The target was an Archease domain-containing protein.

Target sequence: MSSWVFPTTADVGIRTFSQSLKGLIEETTAGIQHYQILKSDNPENNPPRSTGTWAVPTGGDMERGLVRWLEEVLYRGYGEGQWLVDSSISISEEYVTGHVTWVDSDLVEREIEVKAITMHELILMEVEDGEVVLGEHHGVPDFEGPGWMSQVILDI

Starting binder sequence: SEAEVRREEKQLYVYQVVHKIATAQLEAARRDDPGDNAKIAEAYDNVVYLYNQVVAQEGVVERARQ

Co-folded model of the target and the binder:
Amino acid sequence: MSSWVFPTTADVGIRTFSQSLKGLIEETTAGIQHYQILKSDNPENNPPRSTGTWAVPTGGDMERGLVRWLEEVLYRGYGEGQWLVDSSISISEEYVTGHVTWVDSDLVEREIEVKAITMHELILMEVEDGEVVLGEHHGVPDFEGPGWMSQVILDI
Amino acid sequence: SEAEVRREEKQLYVYQVVHKIATAQLEAARRDDPGDNAKIAEAYDNVVYLYNQVVAQEGVVERARQ
């Protein structure tokens, strides 16, 4: 488990840790999608999977790139009926690109809706070897580098 | 006021959501890592902490509605 959800004033936060920026974006995405579905996997409900490539610009700012990517994932799920269940991220200076697997959103039962990805208290950082980032929230572990950490506040 | 009630009701919803997630994580830890007592204890403590926040916030909402 590489992401942790915590309450804030009026919103919900998610922290993610990974050894790489690619993995961080993948696991942040997976965490946000996973926490909207409270029930565990139901082996009897295995909807057909489709694949595609989604891309968003970074604008030269990877924090913005992360937020735009997560916004694209929400839009695809709620606006286009394409509920992401897996992604493989490629990062360039100009784009965050995902090779994605998705299912029909109508076949996914959601218990919690994320209305928006916010820029509030956004963190995207590389953590140096031997550096410890305190969890700061009950239920969120401390993280010792080397690696990457994100914090994203979700409007629910 | 109505604005205060809505603000406190939103906060209750936030705690309820995170409490539900923590409960699912405890269930997963018991299922997938049954011998990892430290992991299970930490997940359990988080569920208890969040339940206490839900109960406390229920009181806040009730007082605001009065």

Every structure and binding effect described here was predicted by computation, and none was measured in a laboratory.

## Design 1: Y49E

Predicted binding of the target after Y49E deteriorated. In the starting design, our first template, Y49 on the binder's second helix rested against the target's H138. Glutamate gave no reliable pose, so we could only infer that the histidine was better served by a broad aromatic ring.

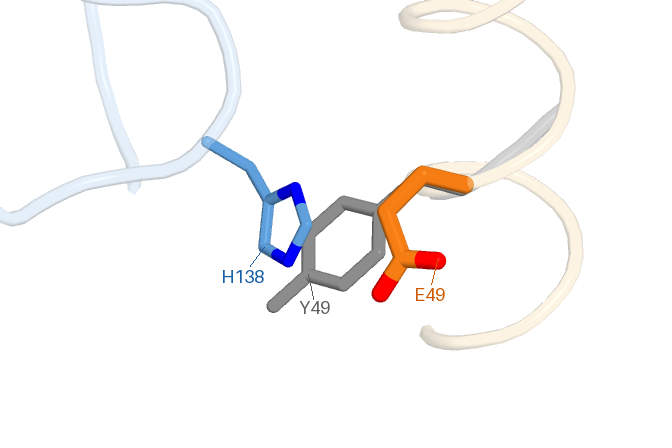
Y49E near the target's H138, with the old side chain gray, the new one orange and target residues blue. In every panel, a dashed line is a polar contact in that particular model; the text follows the consensus of the predictions, so the two can differ.

## Design 2: I21N

Our model estimated that I21N greatly diminished binding. I21, on the binder's first helix, had nestled against the target's V5, Y35 and I112. The variant could not be placed with confidence, probably because a polar amide was a poor partner for that greasy patch.

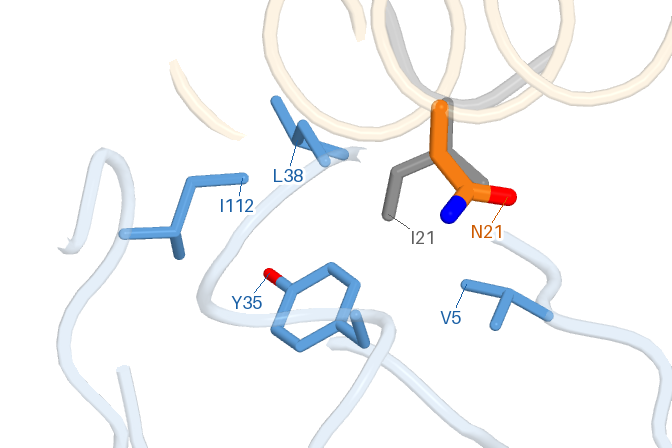
I21N beside the target's V5, Y35, L38 and I112.

## Design 3: I21T

With I21T, modelled binding worsened, though less severely than with asparagine. Again the pose was uncertain. Threonine kept isoleucine's branching and a methyl group, which may have softened the loss, but it was still smaller and more polar.

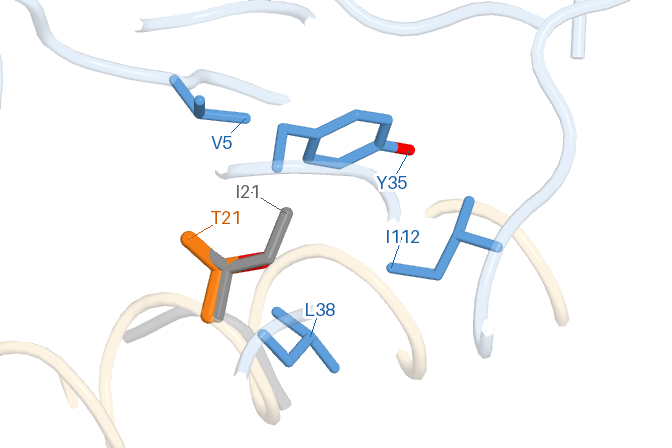
I21T with the target's V5, Y35, L38 and I112.

## Design 4: Q11Y, V17D, A24M

Together, Q11Y, V17D and A24M were a large predicted loss for binding. The binder's Q11 had hydrogen-bonded to the target backbone at T8 and A10, its V17 had lain against I112 and I156, and its A24 had grazed L38. No dependable pose emerged. Removing the amide or putting a charge between isoleucines could each have been costly.

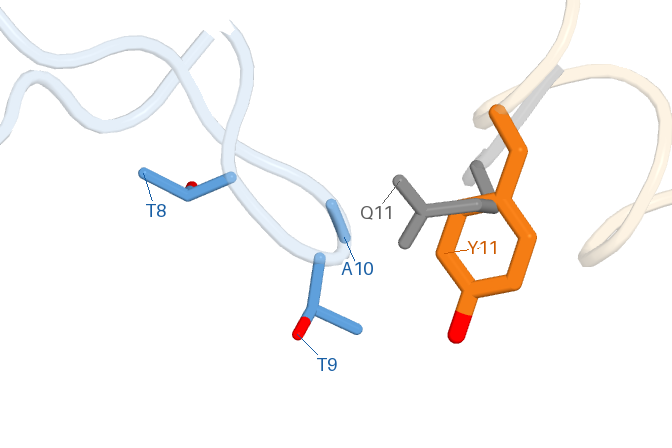
Q11Y near the target's T8, T9 and A10.

## Design 5: A43I

The binder bearing A43I was predicted to engage the target more tightly than the template did, and it became the new template. Neither alanine nor isoleucine at this second-helix position touched the target consistently, so the contacts did not explain the gain.

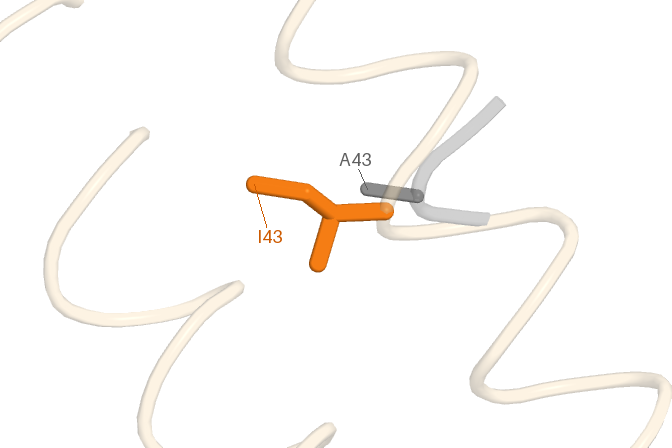
A43I, with no target residue close enough to be drawn.

## Design 6: K10R, R31K, N46R

Computed binding after K10R, R31K and N46R deteriorated sharply. The binder's K10 had hydrogen-bonded to the target backbone at A10 and I156, while its R31 only brushed S40. Its N46 had hydrogen-bonded to the target's H138 and sat against G139. A long arginine might have crowded that loop, but without a trustworthy pose we could not assign the blame.

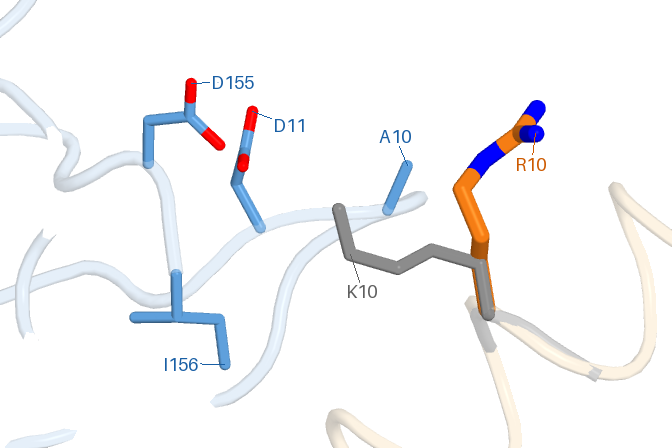
K10R, laid onto the earlier design's pose, with the target's A10, D11, D155 and I156.

## Design 7: K10Y, R31K, D45E

The model estimated that K10Y, R31K and D45E substantially diminished binding. Tyrosine kept the backbone hydrogen bond to the target's I156 but lost the one to A10. The binder's K31 had no lasting contact, its E45 skimmed the target's H138 as aspartate had, and its A24 settled against L38. Losing the positive charge near the target's D11 and D155 was a plausible cause.

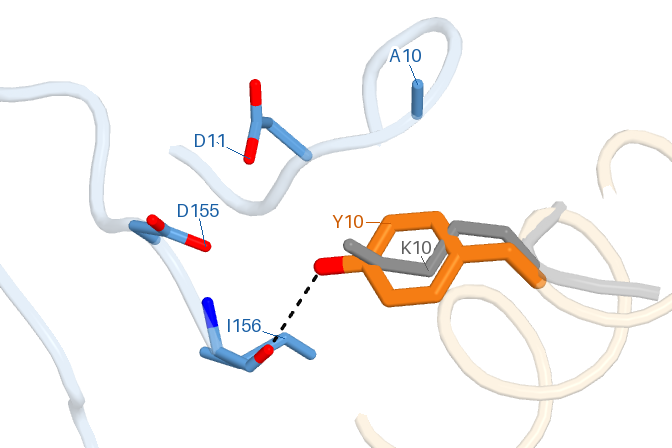
K10Y among the target's A10, D11, D155 and I156.

## Design 8: V14T, I21Q, A24M

With V14T, I21Q and A24M, predicted binding became much worse, and the pose was unresolved. The binder's V14 had fitted among the target's P7, A10, D11 and I156. Threonine brought a hydroxyl into that snug site, while glutamine repeated the polar substitution that had already hurt at binder position 21. The methionine's share was unknown.

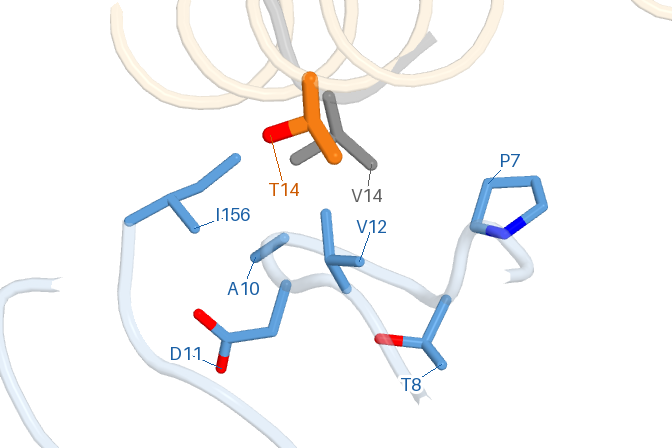
V14T, superimposed on the earlier design's pose, with the target's P7, T8, A10, D11, V12 and I156.

## Design 9: V17M, Q25E, N46G

The combination of V17M, Q25E and N46G was a heavy loss for modelled binding, with no convincing pose. Methionine may have been too long for the binder's V17 site against the target's I112 and I156. Glycine removed the side chain that bonded to the target's H138 and could have loosened the second helix. The binder's Q25 had only glanced off the target's M1.

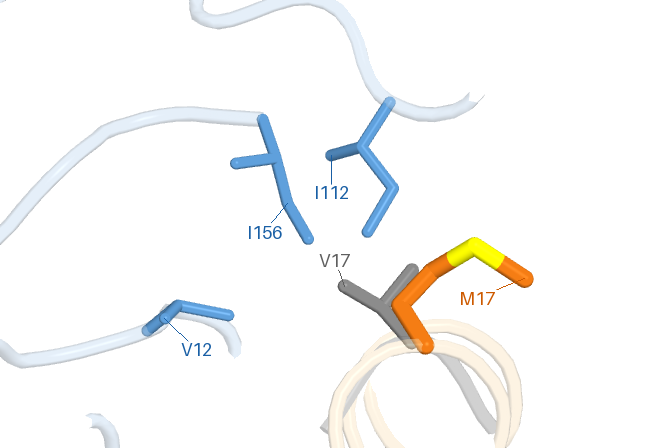
V17M facing the target's V12, I112 and I156.

## Design 10: K10A, D45E, N46H

The binder carrying K10A, D45E and N46H was expected to hold the target less tightly than the template did. Its H46 hydrogen-bonded to both the side chain and backbone of the target's H138, and its E45 remained peripheral. Alanine, however, gave up the lysine's backbone bonds to the target's A10 and I156, which probably outweighed anything the histidine added.

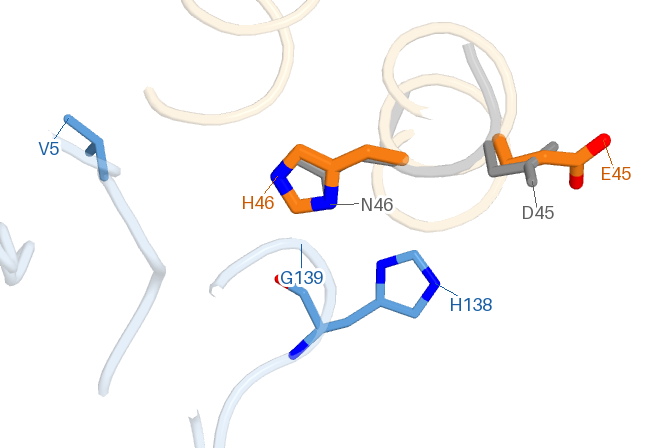
N46H and D45E beside the target's V5, H138 and G139.

## Design 11: K10R, T23I, E42F

Predicted binding after K10R, T23I and E42F improved, and all three edits entered the template. Arginine preserved the backbone bonds to the target's A10 and I156 and formed salt bridges with D11 and D155, despite approaching the positive K115. Where the binder's E42 had made no regular contact, phenylalanine lay against the target's W4, G139, V140 and P141. The binder's position 23 stayed clear of the interface.

Charge pairing and the newly covered hydrophobic surface were both credible contributors. The result also suggested that design 6 had suffered from something other than K10R alone.

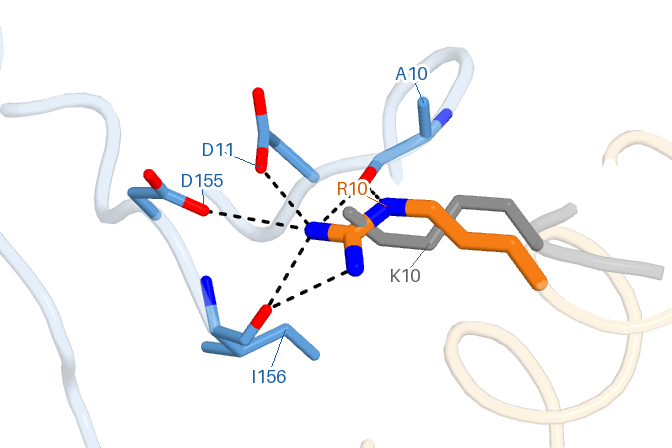
K10R with the target's A10, D11, D155 and I156.

## Design 12: R10E, Q11N, N46I

Our model estimated that R10E, Q11N and N46I severely diminished binding, and it found no secure pose. Glutamate would have faced the target's acidic D11 and D155, likely turning attraction into repulsion. Asparagine shortened the amide that reached the target backbone at T8 and A10, and isoleucine could not hydrogen-bond to H138.

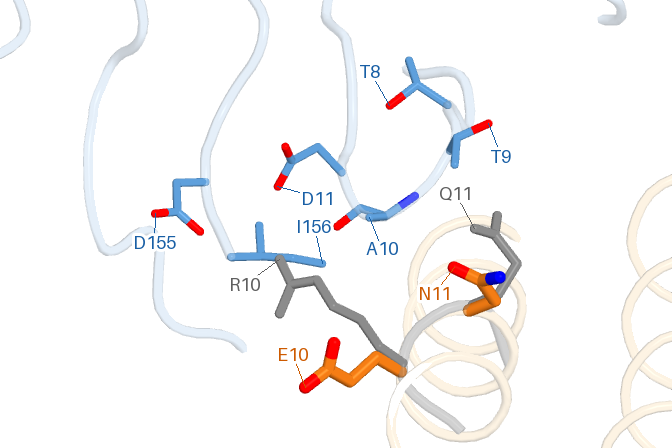
R10E and Q11N, laid onto the earlier design's pose, with the target's T8, T9, A10, D11, D155 and I156.

## Design 13: Q25N, K39L, L50M

With Q25N, K39L and L50M, computed binding improved, and this became the template. The binder's N25 kept glutamine's contact with the target's M1 and added a hydrogen bond to Y35. Its L39 leaned on the target's W4, whereas lysine had just brushed M1, and its M50 covered P7 as leucine had. The new bond and extra packing may have outweighed the loss of the hydrogen bond from the binder's N46 to H138.

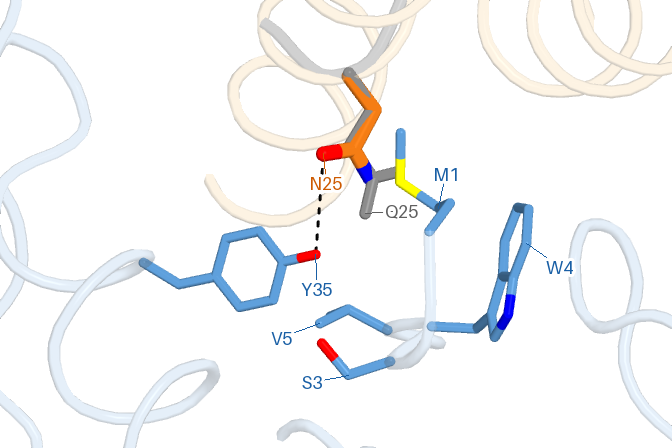
Q25N near the target's M1, S3, W4, V5 and Y35.

## Design 14: Y13F, V14A, A24L

Y13F, V14A and A24L amounted to a major predicted loss for binding. Phenylalanine still met the target's I156, and leucine reached the target's L38 and K39. But alanine lost valine's contact with the target's P7 and only skimmed A10 and D11, while the binder's R10 lost its backbone bonds. An underfilled site at position 14 may have unsettled that whole region.

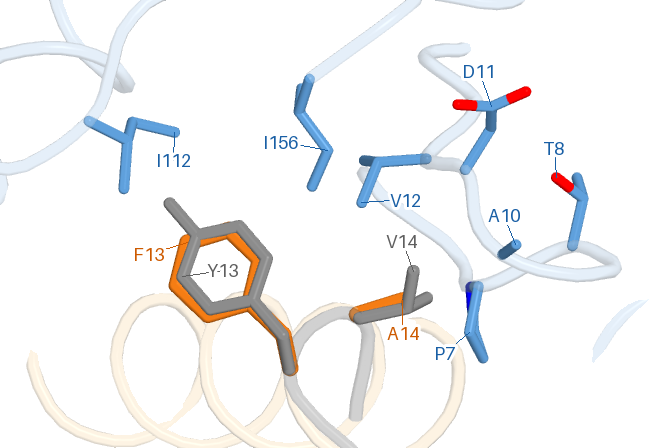
V14A and Y13F with the target's P7, T8, A10, D11, V12, I112 and I156.

## Design 15: Y15A, I21V, N46D

The binder bearing Y15A, I21V and N46D was modelled as engaging the target far less tightly than the template did. Alanine abandoned tyrosine's contact with the target's P7. Valine retained the target's V5, Y35 and L38 as neighbours, and aspartate traded packing against H138 for a backbone bond to G139. The binder's R10 also lost its salt bridge to D155, and its Q11 the bond to T8. Uncovering the proline may have disturbed these nearby contacts.

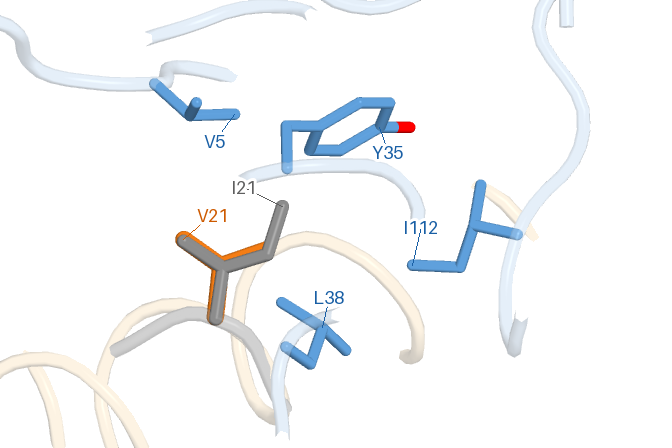
I21V against the target's V5, Y35, L38 and I112.

## Design 16: V18I, N25D, F42L

Modelled binding after V18I, N25D and F42L deteriorated markedly. Isoleucine touched the same target residues as valine: V5, F6, P7 and V12. Aspartate lost the hydrogen bond to the target's Y35, and leucine kept W4 and P141 but no longer reached G139 or V140. Those losses offered an explanation, although crowding by the isoleucine remained possible.

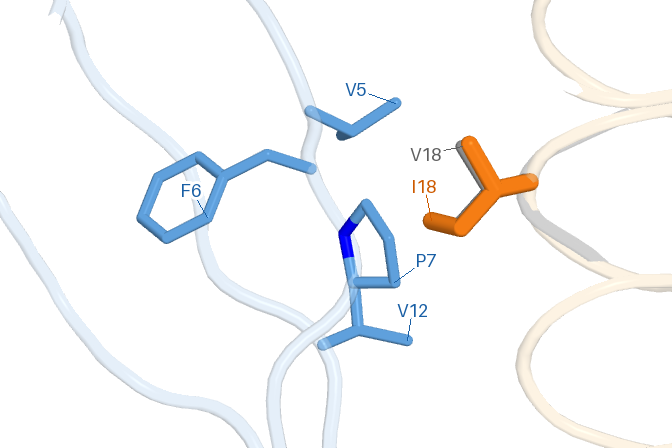
V18I among the target's V5, F6, P7 and V12.

## Design 17: H19Y, N25M, M50L

The model estimated that H19Y, N25M and M50L strongly diminished binding. The binder's position 19 stayed out of contact, and its restored L50 still met the target's P7. Methionine at binder position 25 spread across the target's M1, W4 and Y35 but gave up the hydrogen bond to Y35. The binder's D45 also lost the hydrogen bond it had made to H138 in the template. Extra packing apparently did not replace those polar links.

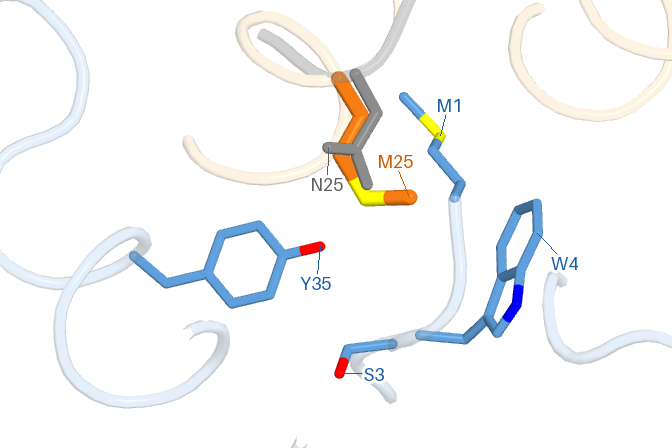
N25M beside the target's M1, S3, W4 and Y35.

## Design 18: Q11N, Y13K, D45G

With Q11N, Y13K and D45G, predicted binding worsened considerably. The shorter asparagine reached the target backbone at A10 but no longer at T8. Lysine lost tyrosine's contact with the target's I156, and glycine dropped aspartate's hydrogen bond to H138, although the binder's N46 regained one. The binder's V17 and V18 also slipped away from I156 and V12, respectively, suggesting a looser first helix at the interface.

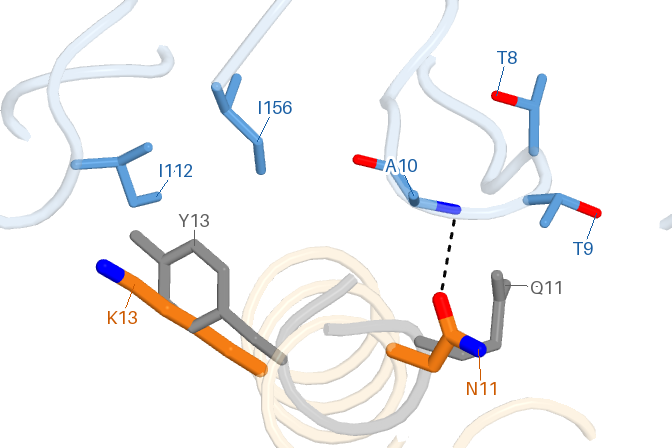
Q11N and Y13K with the target's T8, T9, A10, I112 and I156.

## What this target wanted

The best binder overall was design 13, which carried K10R, T23I, Q25N, K39L, E42F, A43I and L50M. It was predicted to bind far better than the starting design, with a confidently modelled interface.

Final binder sequence: SEAEVRREERQLYVYQVVHKIAIANLEAARRDDPGDNALIAFIYDNVVYMYNQVVAQEGVVERARQ

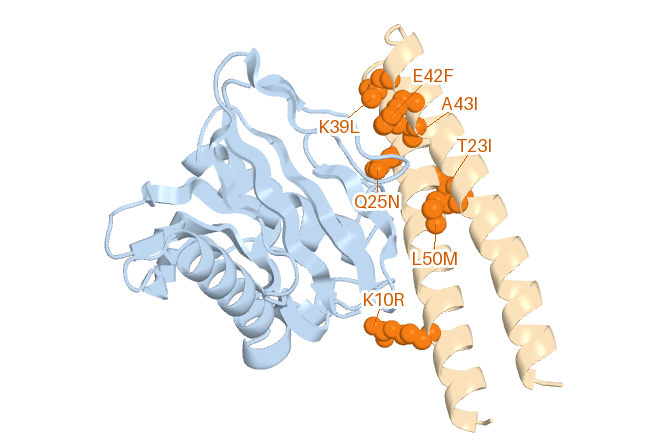
The whole final complex, with the target pale blue, the binder pale orange and side chains that differed from the start as orange spheres.

On the binder's first helix, the predictions favored a long, positive side chain at position 10, facing the target's D11 and D155, and glutamine at 11 to reach the backbone at T8 and A10. They favored a hydrophobic stripe of valines at 14, 17 and 18 and isoleucine at 21, flanked by tyrosines at 13 and 15 against the target's I156 and P7. Asparagine at 25 supplied a hydrogen bond to the target's Y35.

On the second helix, they favored hydrophobic residues at 39, 42 and 43 around the target's W4, with an aromatic ring at 42 extending to P141. The binder's D45, N46 and Y49 surrounded the target's H138, and its M50 helped cover P7.

The predictions argued against polar residues at binder position 21 and against losing the tyrosine at 49. Less directly, because those edits came in groups, they discouraged removing or reversing the charge at 10, shortening 11, shrinking 14 or 15, and giving up the hydrogen bond at 25.